# Mutating an antibody against the Acb2/Tad1 hairpin domain-containing protein

Target sequence: MTKGEYRVGVTFNPSGDDQVAEIKSAAARLIDLIEGIATHSTSRVAIDDEASRERGRLKALAQTATEEAAMWAVKAATKPNRKEA

Starting Fv, with heavy (HC) and light (LC) chains each numbered sequentially: VH: DVQLQESGPSLVKPSQTLSLTCSVTGDSITNGFWSWIRKFPGNRLEYMGYVFSETFAEYNPSLKSRISITRDTSKNQYYLDLNSVTTEDTATYYCANLSLAYWGQGTLVTVSA VL: DIVLTQSPATLSVTPGNSVSLSCRASQSISNRLHWYQQKSHESPRLLIKAASELMSGIPSRFSGSGSGTDFTLSINSVETEDFGMYFCQQRYENPKTFGGGTKLEIK

Structure prediction before any mutation:
């Protein structure tokens, strides 16, 4: 199980709704792409260390935003009509 | 351009295991949901299930006791194993990506003594 | 299991006329209804996704409508290449199920 699959809970879909599965799979894939972004360069100067830490911070923000987007999208896909709730 | 191709035996004896391979080109099977569907004589379609990863697949409950769908990402292939077949399992078997319009050509498997 | 009932079972039509094919679900499936065409000796071909979304490469004479339990595939001005089987499929819950099909044939 990849990091993205774990974070979005890609295997949790008790009804089997394909739209839910597709949303979660796409989000998991994006999280995994973000995880693969390099945080270091070939340079070994102090500026390189600062950039590495900033890349790490940006990756974490992007992964959290992706996870949150998947949560809202699944909620939208599964929202019942008011009279049925 | 994604292409799927089924392969395997065209004749299987009752009580044996039906084993089919889907070879995928033009995309990696590491991503997505990779499914098997079958069409019985008389034009009835049945969704059998999909594989998502080495540790997760979802099956039609009517088949869950005897079906296994697995993948080999190094060969870019995924597989159907259907145990304890009977003549009622005679059908054309298709591989297909779950969320997309990509289907194999289908392969007829006859279960007969 | 969600049962999809397609009607009519067979539809005979002269090319140039328009037709509508029905698919009724045994419970609400929102818009998770898909339409496929299957010609003789061919694989199914996805025409309409999510009740009304026409797939790329499918002629604009095809359209889909409906939500909940009642769905319609419409073909405006049927062409000779359109004859074959048409299936609806729900992807709302497992197991995904197909309708029994409508055969579109030349009158």
């Amino acid at each position: 199980m990849t990091k993205g699959e774990y974070r979005v809970g890609v295997t949790f879909n008790p009804s089997g709704d394909d739209q839910v599965a597709e949303i979660k799979s796409a989000a998991a894939r994006l999280i995994d792409l973000i995880e693969g972004i390099a945080t270091h360069s070939t340079s070994r100067v102090a500026i390189d260390d600062e950039a590495s830490r900033e890349r790490g911070r940006l990756k974490a923000l992007a992964q959290t935003a992706t996870e949150e987007a998947a949560m809202w999208a699944v909620k939208a896909a599964t929202k019942p009509n008011r009279k049925e709730a | 351009d994604v292409q799927l191709q089924e392969s395997g035996p065209s004749l299987v004896k009752p009580s044996q295991t039906l084993s089919l391979t889907c070879s995928v080109t033009g995309d990696s099977i590491t991503n997505g949901f990779w499914s098997w569907i079958r069409k019985f004589p008389g034009n009835r379609l049945e969704y059998m299930g999909y594989v998502f990863s080495e540790t997760f697949a979802e099956y039609n409950p009517s088949l869950k006791s005897r079906i296994s769908i697995t993948r080999d990402t190094s060969k870019n292939q995924y597989y159907l194993d259907l145990n304890s077949v009977t003549t009622e399992d005679t059908a054309t078997y298709y591989c297909a990506n779950l969320s997309l319009a990509y289907w194999g050509q289908g392969t007829l498997v006859t279960v007969s003594a | 299991d969600i049962v999809l009932t397609q009607s009519p079972a067979t539809l005979s039509v002269t090319p140039g006329n328009s037709v509508s094919l029905s698919c009724r679900a045994s419970q609400s499936i929102s818009n998770r209804l898909h339409w496929y065409q299957q010609k003789s000796h061919e694989s199914p071909r996805l025409l309409i996704k999510a009740a009304s979304e026409l797939m790329s490469g499918i002629p604009s004479r095809f359209s889909g409508s409906g939500s909940g339990t009642d769905f319609t595939l419409s073909i405006n001005s049927v062409e000779t290449e359109d004859f074959g089987m048409y299936f609806c499929q729900q992807r709302y819950e497992n197991p995904k199920t197909f309708g029994g099909g409508t055969k579109l044939e030349i009158k």

All structures and outcomes below were computed with a structural model, and none was measured.

## 1. HC S99G and LC R91D

These mutations were predicted to destabilize the complex severely, so the starting antibody remained the reference. HC Ser99 had hydrogen-bonded to target Glu22, and LC Arg91 had held target Asp18 through a salt bridge, packing and a backbone hydrogen bond. The mutant could not be placed reliably. Glycine lacks serine's hydroxyl, and an aspartate facing Asp18 would probably turn attraction into repulsion.

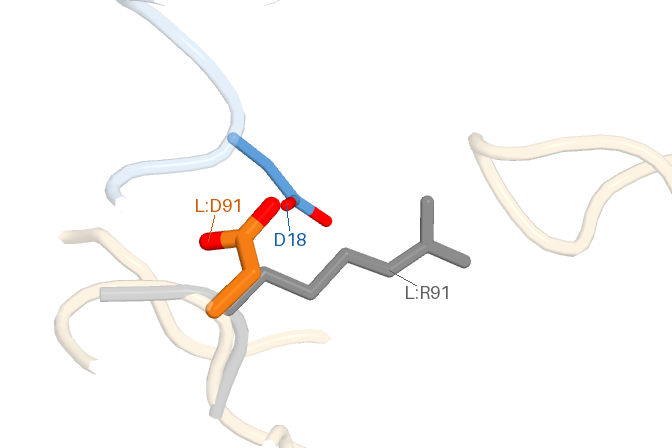
LC R91D near target Asp18, overlaid on the reference pose, with the old side chain gray, the new one orange and target residues blue. These views use one predicted model apiece and draw its polar contacts as dashes; some don't hold up in repeat predictions, and the text doesn't count them.

## 2. HC N31F, HC F52L and LC R91Y

This combination was expected to hurt badly and gave no dependable binding geometry. HC Asn31 had only grazed target Arg29, but HC Phe52 had rested against target Glu5 and Val10. Leucine offers less packing surface, and tyrosine at LC 91 cannot form a salt bridge with target Asp18. Either loss could have mattered.

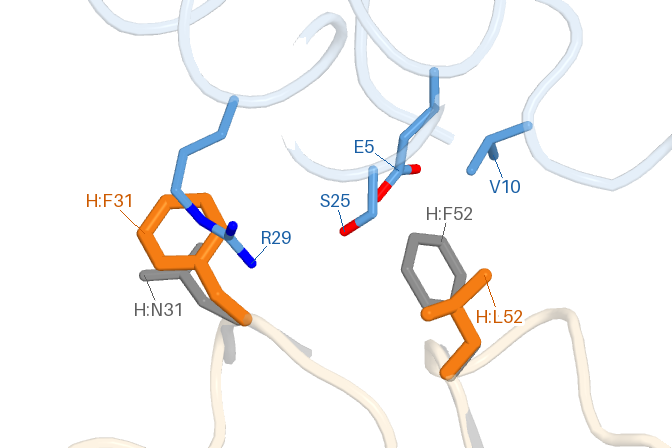
HC N31F and F52L, overlaid on the reference pose, with target Glu5, Val10, Ser25 and Arg29.

## 3. LC N31G, R91Y and N94M

Binding was predicted to weaken sharply, and the pose was uncertain. LC Asn31 had made no consistent contact, and LC Asn94 had bonded to target Ser15 through its backbone, which methionine could also do. That left the lost charge of LC Arg91 as the likeliest cause.

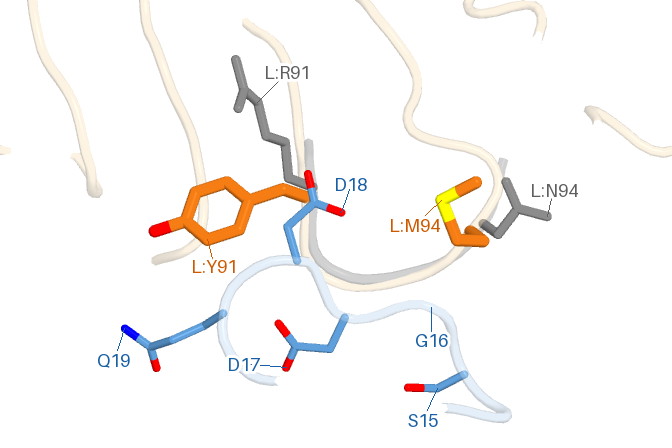
LC R91Y and N94M, overlaid on the reference pose, with target Ser15 through Gln19.

## 4. HC L98F, HC L100G and LC N94R

The trio was predicted to stabilize the complex and became the reference. In HC CDR3, Leu98 had made no steady contact, whereas the larger Phe98 packed against target Asp18 and Ala21. HC 100 lacked lasting contact before and after.

LC Arg94 kept the backbone bond to target Ser15, added hydrogen bonds to the backbone of Asn13 and Pro14, and lay against Gly16. Arginine's length and hydrogen-bond donors suit a loop with exposed carbonyls. LC Arg32 also gained packing on target Asp17. Both Phe98 and Arg94 plausibly contributed.

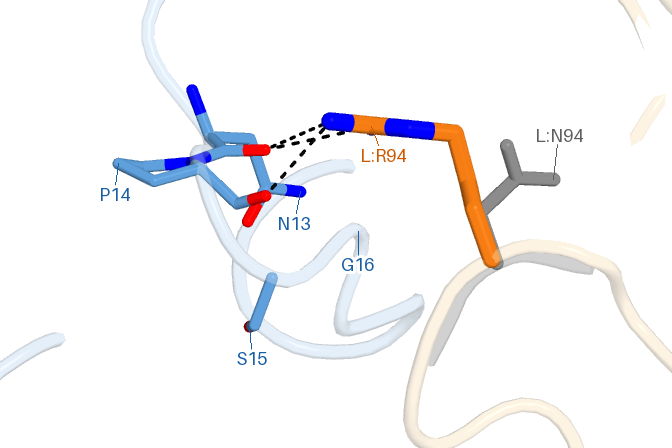
LC N94R beside target Asn13, Pro14, Ser15 and Gly16.

## 5. HC F33I, HC F98Y and LC K96S

These changes were computed to be highly unfavorable, leaving no trustworthy pose. LC Lys96 had formed a salt bridge with target Asp18 and a hydrogen bond to the Gly16 backbone, and serine is short and uncharged. Tyrosine also added a hydroxyl where HC Phe98 had packed, while HC Phe33 had touched the target only lightly.

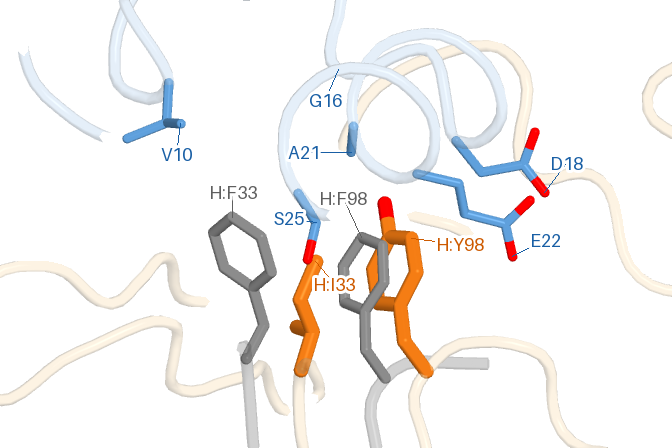
HC F98Y and F33I with target Val10, Gly16, Asp18, Ala21, Glu22 and Ser25.

## 6. HC F52W, LC Y92E and LC K96I

A large loss of binding was predicted, with no clear placement on the target. Isoleucine removed the LC Lys96 charge, and glutamate put a negative one at LC 92, whose backbone had bonded to target Asp17. Tryptophan may also have crowded the spot where HC Phe52 met target Glu5, Val10 and Thr11.

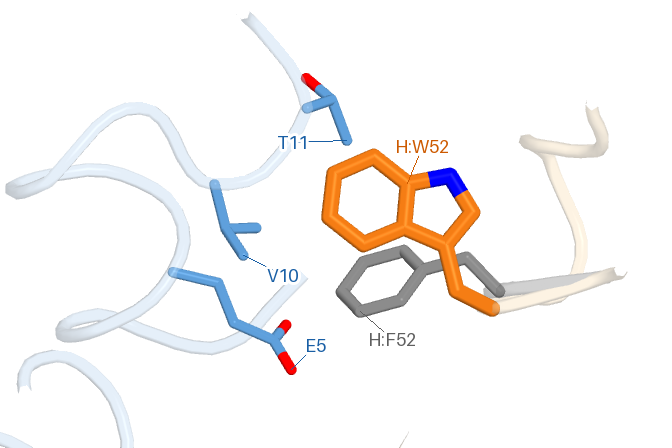
HC F52W, overlaid on the reference pose, with target Glu5, Val10 and Thr11.

## 7. LC I29V and E93K

This pair was expected to help and was carried into the new reference. LC 29 made no steady contact in either form. LC Glu93 had brushed target Ser15 and Gly16, and Lys93 brushed only Ser15. Packing on target Asp17 passed from LC Arg32 to LC Tyr92. These small shifts hardly explain the gain, although a positive charge may better suit the nearby target Asp17 and Asp18.

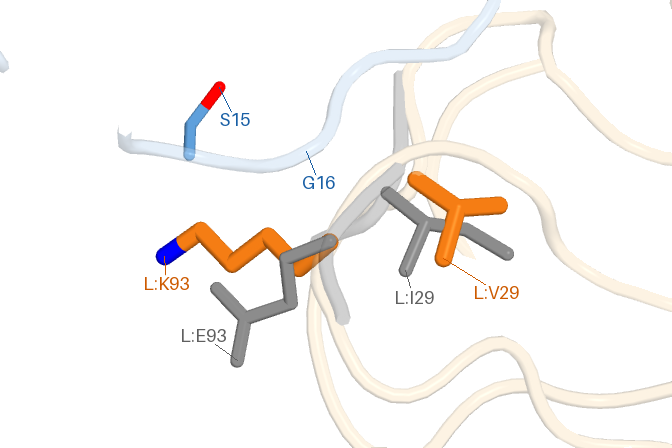
LC E93K and I29V with target Ser15 and Gly16.

## 8. HC G32S, LC R32K and LC Y92F

The model predicted weaker binding. LC Lys32 reproduced arginine's salt bridge to target Asp17, its contacts with Gln19 and its hydrogen bond to the Ala77 backbone. However, LC Phe92 lost tyrosine's packing and backbone bond to Asp17, and HC Ser32 lost glycine's faint contact with target Ser25. The loosening at LC 92 was the most visible explanation.

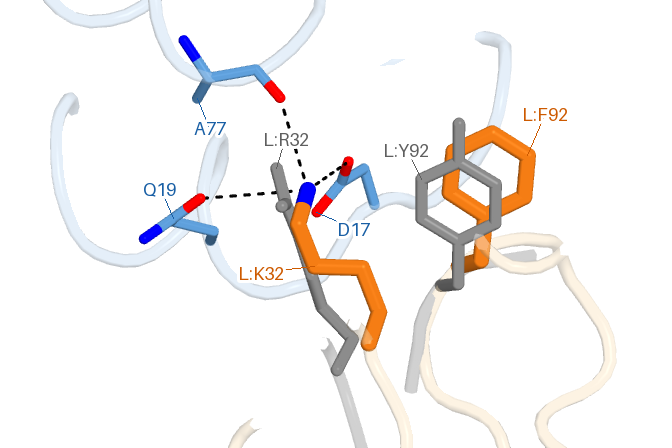
LC R32K and Y92F with target Asp17, Gln19 and Ala77.

## 9. HC F33L and LC R94N

Together these were computed to be unfavorable. At HC 33, leucine traded packing on target Ala21 for packing on Ser25. LC Asn94 retained only the backbone bond to target Ser15, giving up Asn13, Pro14 and Gly16. The shorter reach at LC 94 probably accounted for the decline.

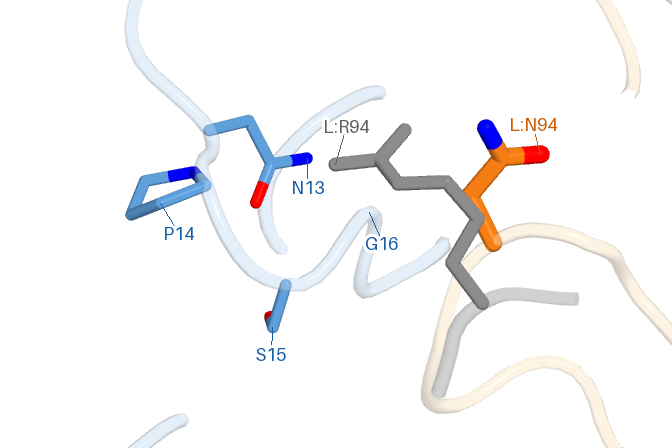
LC R94N beside target Asn13 through Gly16.

## 10. LC R32I and R94N

The complex was predicted to be greatly destabilized, and its geometry was unresolved. Besides shortening LC 94, this design put a hydrocarbon side chain at LC 32. Isoleucine cannot replace arginine's polar bonds to target Asp17, Gln19 and Ala77, which likely deepened the loss.

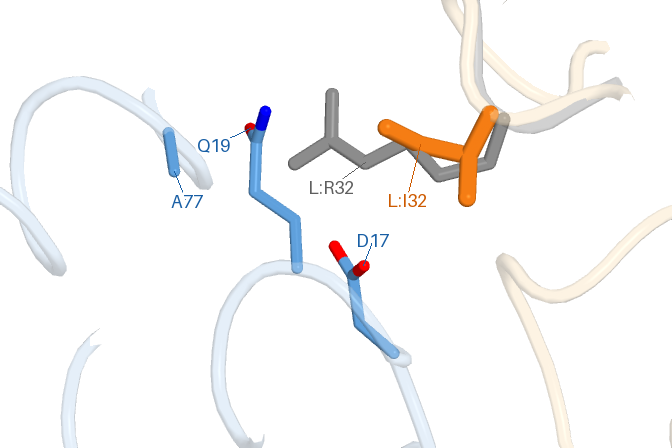
LC R32I, overlaid on the reference pose, with target Asp17, Gln19 and Ala77.

## 11. LC R91Y, R94L and K96Y

These CDR3 mutations were expected to hurt severely, and no reliable pose emerged. They removed the positive charges that LC Arg91 and Lys96 had paired with target Asp18, along with the LC Arg94 donors that reached Asn13 and Pro14. Greasy bulk was apparently no substitute on this polar surface.

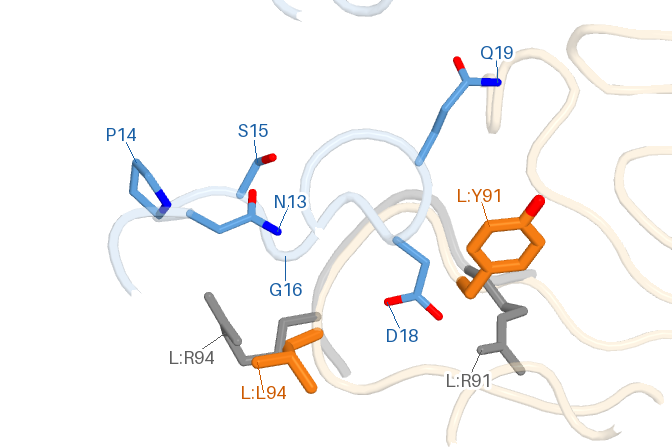
LC R94L and R91Y, overlaid on the reference pose, with target Asn13 through Gly16, Asp18 and Gln19.

## 12. HC A57I, LC K93N and LC R94N

Modelled binding weakened drastically, with the antibody's position left uncertain. HC Ala57 had lacked steady contact and LC Lys93 had only skimmed target Ser15, so the known contacts explain little beyond the loss of LC Arg94. Removing neighboring positive charges near the target's aspartates may have compounded that loss.

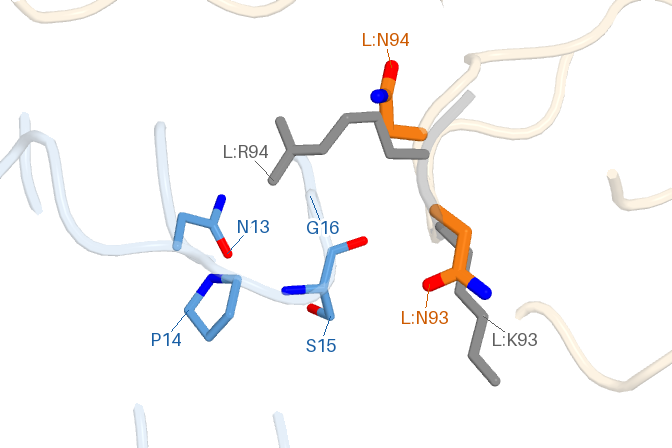
LC R94N and K93N, overlaid on the reference pose, with target Asn13 through Gly16.

## 13. HC F33L, LC R91K and LC R94M

This set was computed to be strongly unfavorable. LC Lys91 preserved arginine's contacts with target Asp18. HC Leu33 shifted from target Ala21 to Ser25, which HC Phe52 now also touched. LC Met94 kept only the backbone bond to target Ser15, suggesting that length without hydrogen-bond donors was insufficient. The contacts do not fully explain so large a drop.

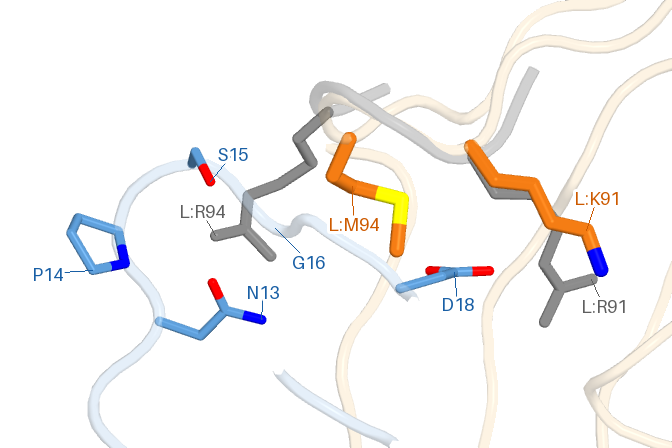
LC R91K and R94M with target Asn13 through Gly16 and Asp18.

## 14. HC N31Q, LC R32H and LC K96Y

Marked destabilization was predicted, without a credible pose. HC Asn31 had been marginal, but LC Arg32 and Lys96 had formed salt bridges to target Asp17 and Asp18, respectively. Histidine is shorter and mostly neutral, and tyrosine is uncharged, so both bridges were probably lost.

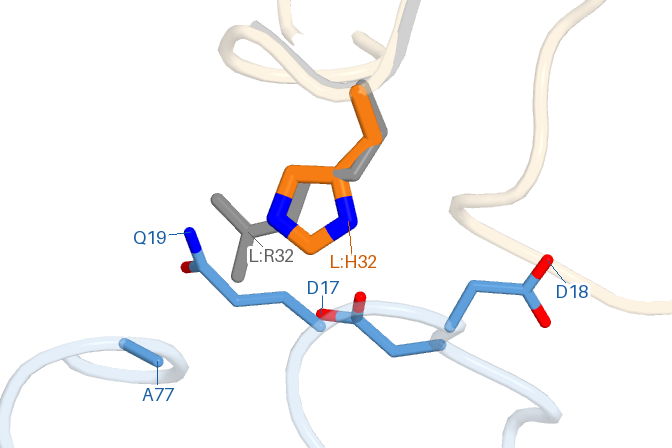
LC R32H, overlaid on the reference pose, with target Asp17, Asp18, Gln19 and Ala77.

## 15. HC F33L, F56M and A57I

These mutations were predicted to strengthen binding, making this design the reference. HC Phe56 had packed on target Thr11, whereas flexible Met56 settled against Val10, Ala21 and Ser25. HC Leu33 moved from target Ala21 to Ser25, and HC Ile57, like alanine, made no steady contact.

Nearby in HC CDR2, Phe52 left target Glu5 and Val10 for Ser25 and Arg29, and Ser53 gained a hydrogen bond to Glu5. The gain likely reflected this joint repacking against the target helix, since HC F33L and A57I had each appeared in unfavorable combinations.

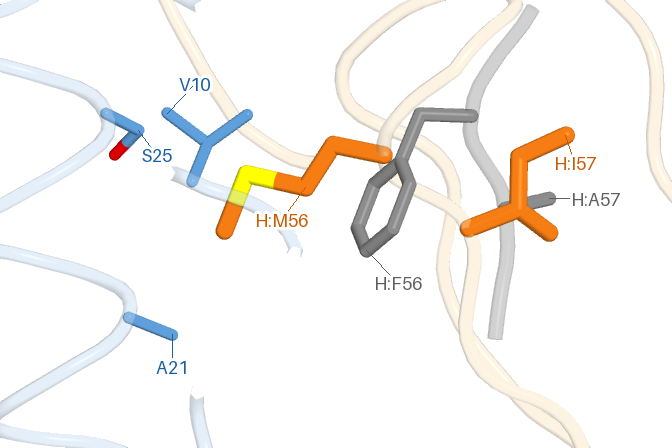
HC F56M and A57I with target Val10, Ala21 and Ser25, the old antibody overlaid on the new pose.

## 16. HC F52S and M56I

The pair was expected to hurt greatly and yielded no convincing pose. Serine removed the HC Phe52 ring that had covered target Ser25 and Arg29. Shorter, branched isoleucine may have been unable to follow HC Met56 between target Val10, Ala21 and Ser25.

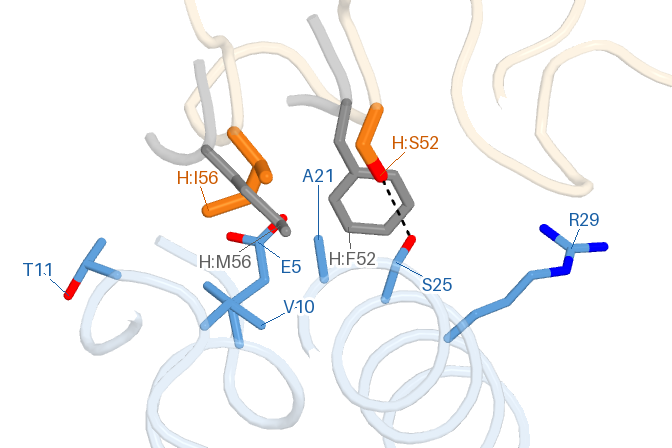
HC M56I and F52S with target Glu5, Val10, Thr11, Ala21, Ser25 and Arg29.

## 17. HC G32L, T55S and M56N

Much weaker binding was predicted. HC Ser55 kept threonine's packing on target Met1 and hydrogen bond to Glu5, but polar HC Asn56 touched only target Val10. HC Leu33 lost target Ser25, and HC Phe52 lost Arg29. Poorer packing probably contributed, though replacing glycine with leucine at HC 32, which made no steady contact either way, could also have distorted CDR1.

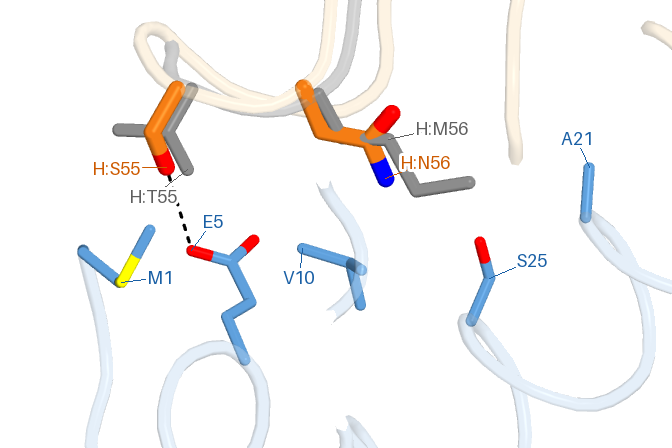
HC T55S and M56N with target Met1, Glu5, Val10, Ala21 and Ser25.

## What the predictions favor

Design 15 was the best overall, with a confident modelled interface and far better predicted binding than the start. It carried HC F33L, F56M, A57I, L98F and L100G, plus LC I29V, E93K and N94R.

Final sequence: VH: DVQLQESGPSLVKPSQTLSLTCSVTGDSITNGLWSWIRKFPGNRLEYMGYVFSETMIEYNPSLKSRISITRDTSKNQYYLDLNSVTTEDTATYYCANFSGAYWGQGTLVTVSA VL: DIVLTQSPATLSVTPGNSVSLSCRASQSVSNRLHWYQQKSHESPRLLIKAASELMSGIPSRFSGSGSGTDFTLSINSVETEDFGMYFCQQRYKRPKTFGGGTKLEIK

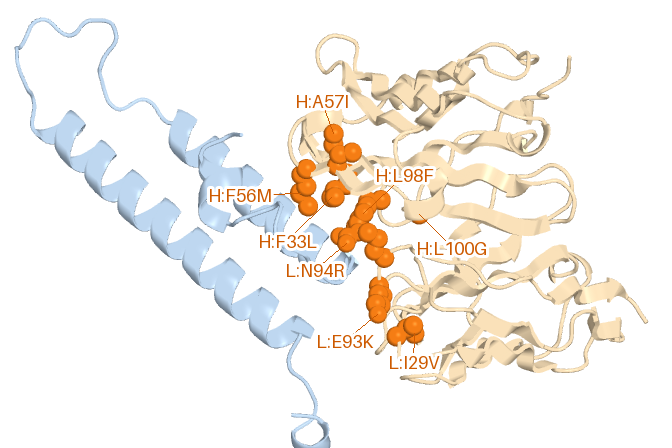
The final complex, with the target pale blue, the antibody pale orange and mutated side chains as orange spheres.

The predictions favored long, positive side chains around target Asp17 and Asp18: LC Arg32, Arg91 and Lys96. Lysine kept the contacts at LC 32 and 91 but appeared only in unfavorable designs. LC Arg94 suited the backbone of the target's Asn13–Gly16 loop, and LC Tyr92 supported Asp17.

Along the target helix from Asp18 to Arg29, the model favored hydrophobic packing by HC Leu33, Phe52, Met56 and Phe98. The hydroxyl-bearing HC Ser53 and Thr55 hydrogen-bonded to target Glu5.

Because mutations came in groups, individual effects remain inferences. The predictions argued against neutralizing the light chain's positive residues, adding acids near the target's aspartates, and shortening HC 52 or 56.